Researcher: The target is the DUF370 domain-containing protein from a Thermotogota bacterium.

Target sequence: MDNLIRLTSGCFLVSDRIKAIFDVGSGIVKPLKKAAQESNLVIDLSFGKKTKSVVLMDSGHVILLPIPKSRIMKKMQGGMENER

Starting minibinder: NLKIDAKNEKDVKAALFSLLHFGIKHAGKRDPESKEAEEFGERIGKAIVSKMTLEEMKKVILNGEFSFVNMSEEARKLFDELYKEVAEALKASQ

Folding the sequences together gives this model.
């Protein structure tokens, strides 16, 4: 059964479908985004805020998020920590 | 016995690719032994390393900028061992 985690207002991800989470400043982010853009697989969920993290999904989608990697990692560790 | 010349872009690229390919292949819910997982990990790993400078690649390795998740316990152990060997070899060469 897929587990939903709430990332931001109105935005949910299926947590067991996440492959990797990167801080936006990582050297991996630019080429990863470019590869996903070439296949039309970038989803920008920053909603006018500064992008802080980038998530690679099982589907190959690359998601841009305005919350830091550490917060996403924490939400994945436990359901009762989804309060934020 | 992993040997990496920190000044050789090809060596560092191969090391980083190995980490990315394994991590992308084994992370998440997809079957890591499928041809789809193998091909996806190869394609994305190559796309990433082909566009990184030597300094960027070394920084990713030395800082451990990997947050692969949803790996089996066995895959996690193997990844962590590979990462440790790569990081140690890179540090020894600098």
């Amino acid at each position: 059964m897929d587990n939903l985690i709430r990332l931001t207002s109105g935005c949910f991800l299926v947590s067991d479908r996440i492959k990797a989470i990167f801080d936006v400043g990582s050297g991996i982010v630019k080429p990863l985004k470019k590869a996903a853009q070439e296949s039309n697989l970038v989803i920008d969920l920053s909603f006018g805020k500064k992008t802080k993290s980038v998530v690679l999904m099982d589907s190959g989608h690359v998601i841009l998020l305005p919350i830091p990697k550490s917060r996403i990692m924490k939400k994945m560790q436990g359901g009762m920590e989804n309060e934020r | 016995n992993l040997k990496i010349d920190a000044k050789n872009e090809k060596d560092v690229k191969a090391a980083l690719f190995s980490l990315l390919h394994f991590g992308i292949k084994h992370a998440g819910k997809r079957d890591p032994e499928s041809k789809e997982a193998e091909e996806f990990g190869e394609r994305i790993g190559k796309a990433i390393v082909s566009k990184m400078t030597l300094e960027e690649m070394k920084k990713v390795i030395l800082n451990g900028e990997f947050s692969f998740v949803n790996m089996s316990e066995e895959a996690r152990k193997l990844f962590d061992e590979l990462y440790k060997e790569v990081a140690e070899a890179l540090k020894a060469s600098q």

Modeller: All structures and effects on binding discussed here are computed predictions, not laboratory measurements.

Researcher: What does the binder loop substitution F68->Q do?

Modeller: It is predicted to destabilize the complex. The phenylalanine rests against target A20, whereas glutamine only grazes A20 and K19. A flexible polar amide is probably a poor replacement for a ring covering a small nonpolar side chain. The starting design remains the current lead.

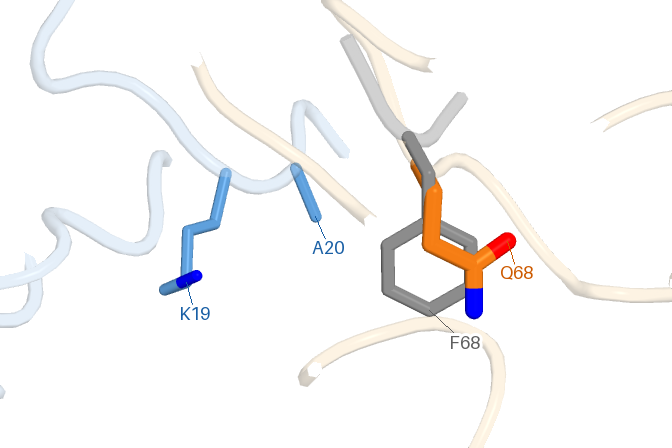
Binder F68->Q beside target K19 and A20, with the old side chain gray, the new one orange and target residues blue. Each close-up shows one of several predicted models, with close polar atoms joined by dashes; the discussion ignores those that don't recur across predictions.

Researcher: What about I48->L in the binder's second helix, with N70->R in a loop?

Modeller: The pair scores below the current lead and is dropped. Leucine keeps contact with target I28 and L32 and adds P31. Arginine forms a salt bridge with target D16, but gives up asparagine's hydrogen bond to the target I18 backbone. Binder K29 also loses its backbone bond to D16. Those backbone bonds may matter more than the added charge pair, though neither substitution is tested alone.

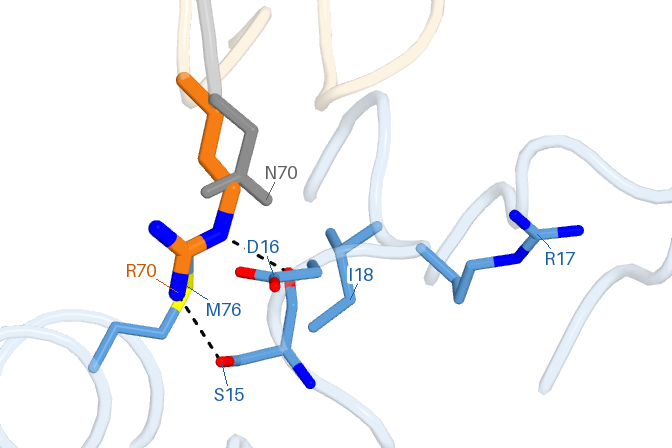
Binder N70->R with target S15, D16, R17, I18 and M76.

Researcher: And R30->K, which keeps a positive charge in a binder loop?

Modeller: Predicted stability is essentially unchanged, so it is not adopted. Lysine lies against target D58 and makes the same backbone-mediated hydrogen bonds as arginine, although neighboring binder K29 loses some contact with target D16.

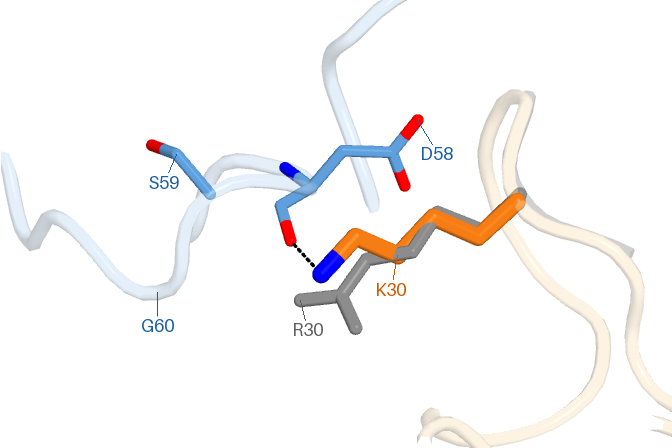
Binder R30->K near target D58, S59 and G60.

Researcher: How do the binder loop substitutions A27->L and E65->D fare together?

Modeller: They are predicted to destabilize the complex severely and are discarded. In the current lead, A27 sits against target K19 and hydrogen bonds to it through its backbone, while E65 hydrogen bonds to target S26. The variant cannot be placed reliably on the target, so there are no new contacts to interpret. Crowding by leucine and the shorter reach of aspartate are both only possibilities.

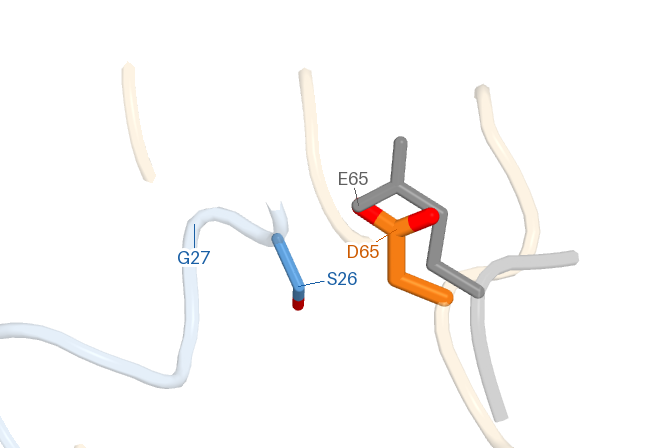
Binder E65->D with target S26 and G27.

Researcher: What happens with V60->G in the binder's third helix?

Modeller: This step scores far below the current lead. Valine meets target I28, while glycine has no side chain and holds no lasting contact. Binder I24 also loses touch with target L56. The likely cost is lost hydrophobic packing, perhaps compounded by glycine loosening the helix. Valine stays.

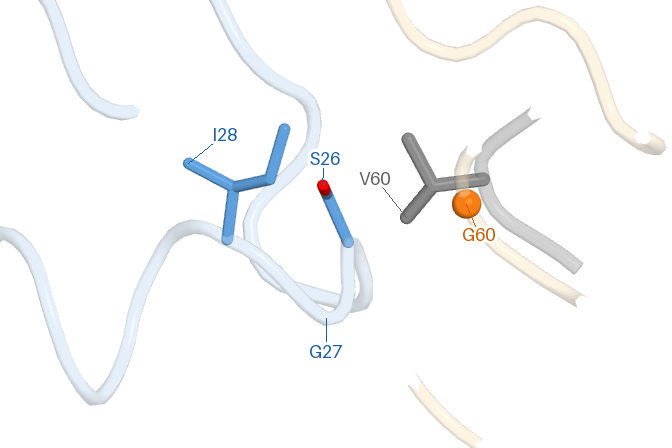
Binder V60->G beside target S26, G27 and I28.

Researcher: And F17->K, in the binder's first helix?

Modeller: That is predicted to stabilize the complex, and the variant becomes the current lead. Neither residue makes persistent contact with the target. Elsewhere, binder I48 and M52 gain contact with target P31, while binder K29 loses its salt bridge to target D16. These mixed, indirect changes do not clearly explain the gain.

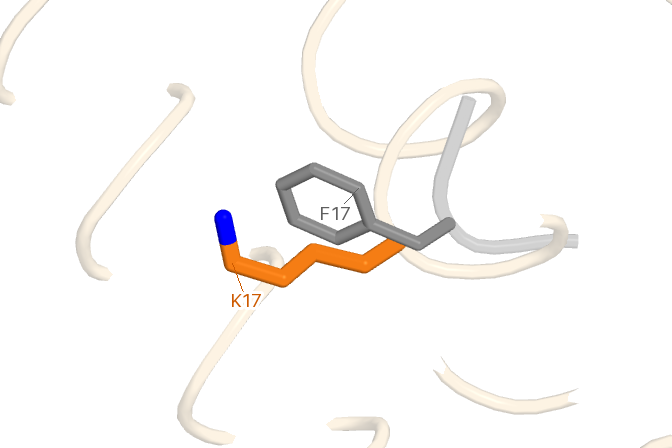
Binder F17->K, with no target residue near enough to be drawn.

Researcher: With K17 in place, what do I48->W and S67->W do to the binder?

Modeller: A large destabilization is predicted, and neither is kept. W48 retains target I28 and L32, loses P31, and reaches F22 and L56. In the loop, W67 preserves the backbone pairing with target I21 but loses serine's additional hydrogen bonds to that backbone and to target K69. Either bulky rings or lost polar bonds could be responsible. Reaching more target residues need not mean fitting better.

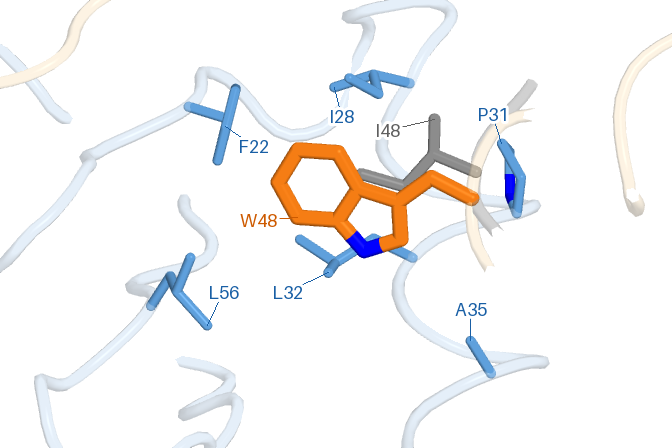
Binder I48->W among target F22, I28, P31, L32, A35 and L56.

Researcher: Suppose R30->K is combined with F40->Y in the binder's second helix?

Modeller: The combination scores above the current lead, and both substitutions carry forward. In this background R30 has no consistent target contact, whereas K30 touches and hydrogen bonds to target D58. Binder K29 also regains its salt bridge to target D16. F40 lies against target K19 and G60, but tyrosine only skims these and L56. The gain may come from reseating the loop, yet R30->K alone is neutral in the starting design, so neither substitution can take sole credit.

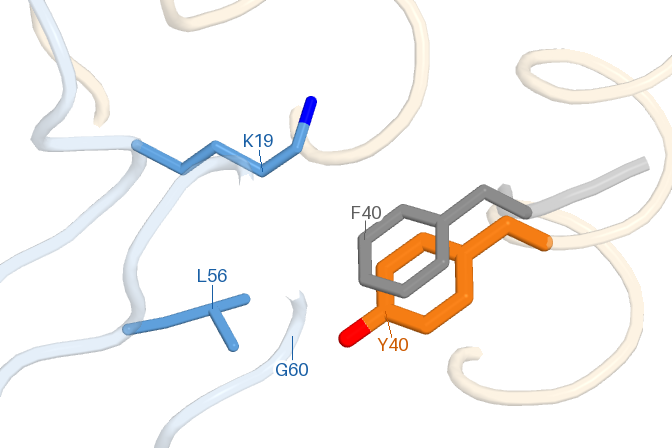
Binder F40->Y near target K19, L56 and G60.

Researcher: What comes of I48->Y with E56->L, in the binder's second and third helices?

Modeller: They are predicted to destabilize the complex greatly, so the current lead stands. Tyrosine keeps target I28 and L32 but loses P31. Leucine settles against target G27, which glutamate only brushes, while binder M52 loses its contact there. Together with the tryptophan result, this hints that large aromatics fit poorly at binder position 48, though each comes with another substitution.

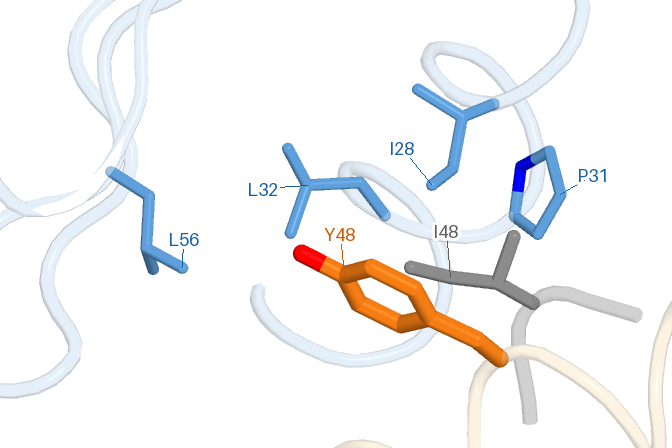
Binder I48->Y with target I28, P31, L32 and L56.

Researcher: How about L20->F and K51->E, in the binder's first and second helices?

Modeller: They score about level with the current lead and are left out. Phenylalanine contacts target F22 and I28, where leucine hardly reaches I28. Glutamate keeps the contact with target P31 and replaces a like-charge encounter with target K34 by a salt bridge. Both look helpful, so the contacts do not explain the flat result. In general, exposed salt bridges can add little because water already accommodates the charges well.

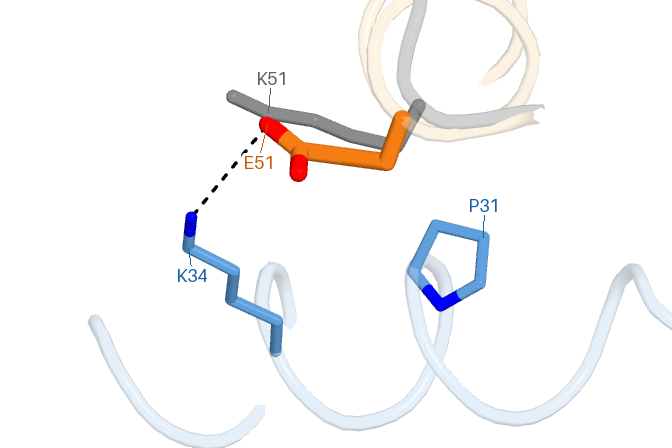
Binder K51->E beside target P31 and K34.

Researcher: What about the adjacent binder loop substitutions S67->N and F68->Y?

Modeller: That design scores far below the current lead and is set aside. Asparagine keeps the backbone pairing with target I21, but loses serine's hydrogen bond to target K69 and its packing against I21 and M73. Tyrosine covers target A20 as phenylalanine does. Farther away, binder I48 and M52 lose target I28 and G27, respectively. The binder may sit differently overall, but this step cannot say which substitution causes that.

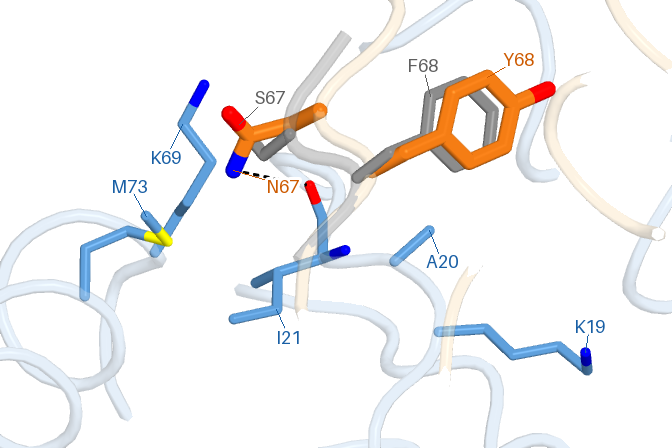
Binder S67->N and F68->Y with target K19, A20, I21, K69 and M73.

Researcher: What does binder E65->D do by itself?

Modeller: It is predicted to destabilize the complex, so glutamate stays. Aspartate still hydrogen bonds to target S26 and even adds packing there, but binder K29 loses its salt bridge to target D16. Perhaps holding S26 with a shorter side chain shifts the binder. The penalty is smaller than when A27->L accompanies it, although the backgrounds differ.

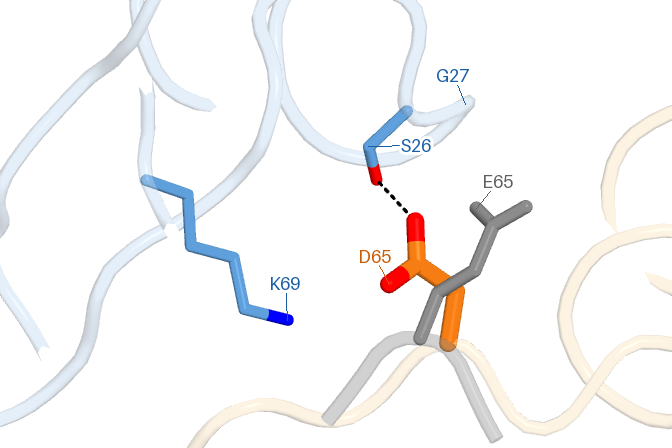
Binder E65->D near target S26, G27 and K69.

Researcher: And A27->G with F66->L, both in binder loops?

Modeller: The prediction shows no appreciable change, and the pair is not taken up. Glycine loses alanine's packing against target K19 but retains the backbone hydrogen bond, suggesting that the methyl group is dispensable here. L66 lightly brushes target F22 and I28, where phenylalanine has no sustained contact. Small opposing effects could also be cancelling.

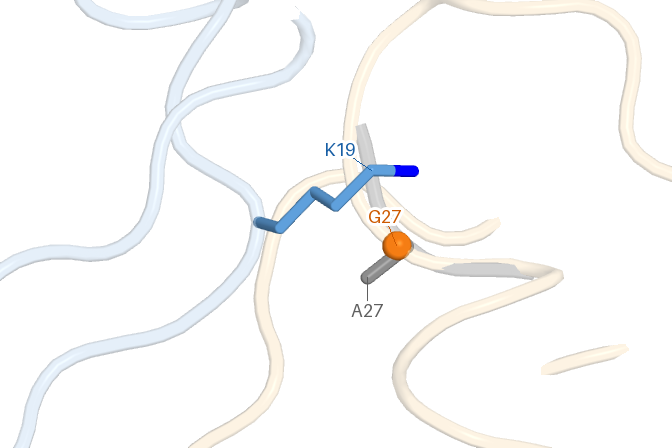
Binder A27->G beside target K19.

Researcher: What follows from K29->N in a binder loop and V60->T in the third helix?

Modeller: The result scores below the current lead, and both are rejected. K29 forms a salt bridge with target D16, touches R17 and bonds through its backbone to D58. Asparagine loses all of this and merely grazes target K19, while binder K30 loses part of its hold on D58. Threonine still meets target I28. The loop losses are the more visible explanation, but a hydroxyl beside that hydrophobic residue may also cost something.

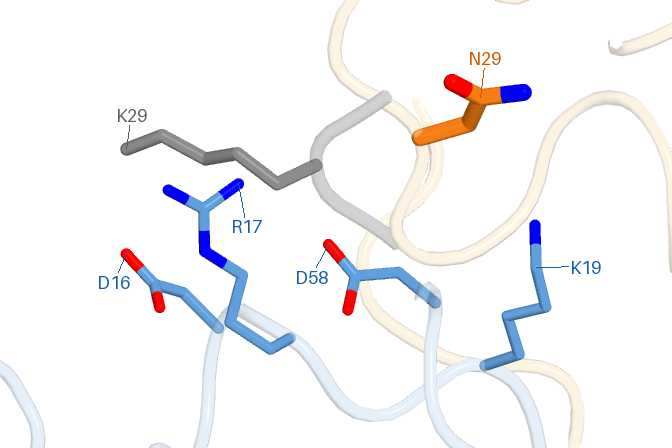
Binder K29->N with target D16, R17, K19 and D58.

Researcher: Does the charge reversal K46->E in the binder's second helix matter?

Modeller: It leaves predicted stability about where it is, and lysine is retained. Neither side chain engages the target consistently, which fits a position outside the interface.

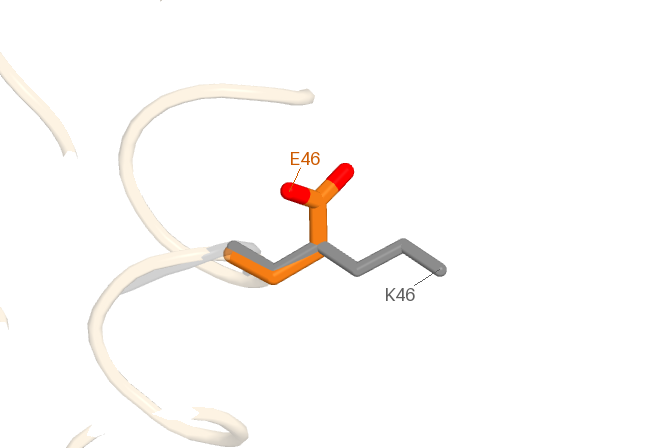
Binder K46->E, with no target residue close enough to show.

Researcher: What happens when the binder loop carries F66->L and S67->N together?

Modeller: This pairing is predicted to stabilize the complex and becomes the current lead. L66 adds glancing contact with target F22 and I28. N67 keeps the backbone pairing with target I21 and adds a hydrogen bond to that backbone. It rests against target K69 instead of hydrogen bonding to it, and gives up serine's packing on I21 and M73. Binder E65 also gains packing against target S26.

F66->L is neutral alongside A27->G, and S67->N scores far lower alongside F68->Y, so context appears to matter. Leucine may let asparagine reach the target backbone, and tyrosine may be the liability in the earlier pair, but neither idea is isolated.

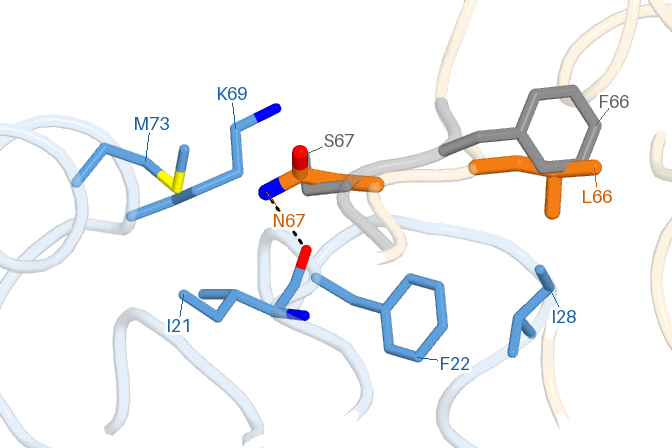
Binder S67->N and F66->L with target I21, F22, I28, K69 and M73.

Researcher: Which design is best overall?

Modeller: The one carrying F17->K, R30->K, F40->Y, F66->L and S67->N. It scores far above the starting design, and its interface is predicted with confidence.

Final sequence: NLKIDAKNEKDVKAALKSLLHFGIKHAGKKDPESKEAEEYGERIGKAIVSKMTLEEMKKVILNGELNFVNMSEEARKLFDELYKEVAEALKASQ

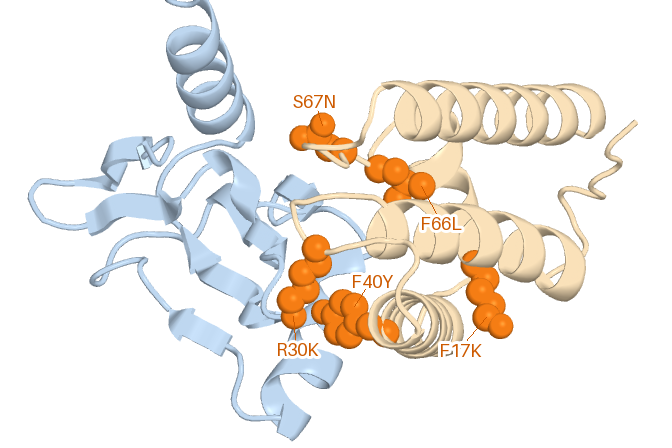
The whole final complex, with the target pale blue, the binder pale orange and side chains that differ from the start as orange spheres.

Researcher: What does this target want from a binder?

Modeller: The predictions favor a loop that pairs with the target's strand, with binder N67 and V69 bonding backbone to backbone with target I21 and K19. Asparagine suits position 67 when L66 and F68 flank it. Nonpolar F68 covers target A20, V69 contacts target I18, M73 and M76, and the small amide of N70 bonds to the target backbone at S15 and I18.

They also favor medium-sized aliphatic side chains around target I28 and L32, supplied by binder I48, M52 and V60, with glutamate at binder position 65 reaching target S26. Near the acidic target residues D16 and D58, they favor a loop bearing K29 and K30, which combines a salt bridge with backbone hydrogen bonds. A small residue at binder position 27 suits target K19, and lysine is preferred at binder position 17 for reasons the contacts leave open.

On the binder, the predictions argue against glutamine at 68, glycine at 60 and aspartate at 65. Less certainly, because the evidence comes from pairs, they disfavor large aromatics at 48 or 67, tyrosine at 68, leucine at 27, arginine at 70 and loss of the lysine at 29.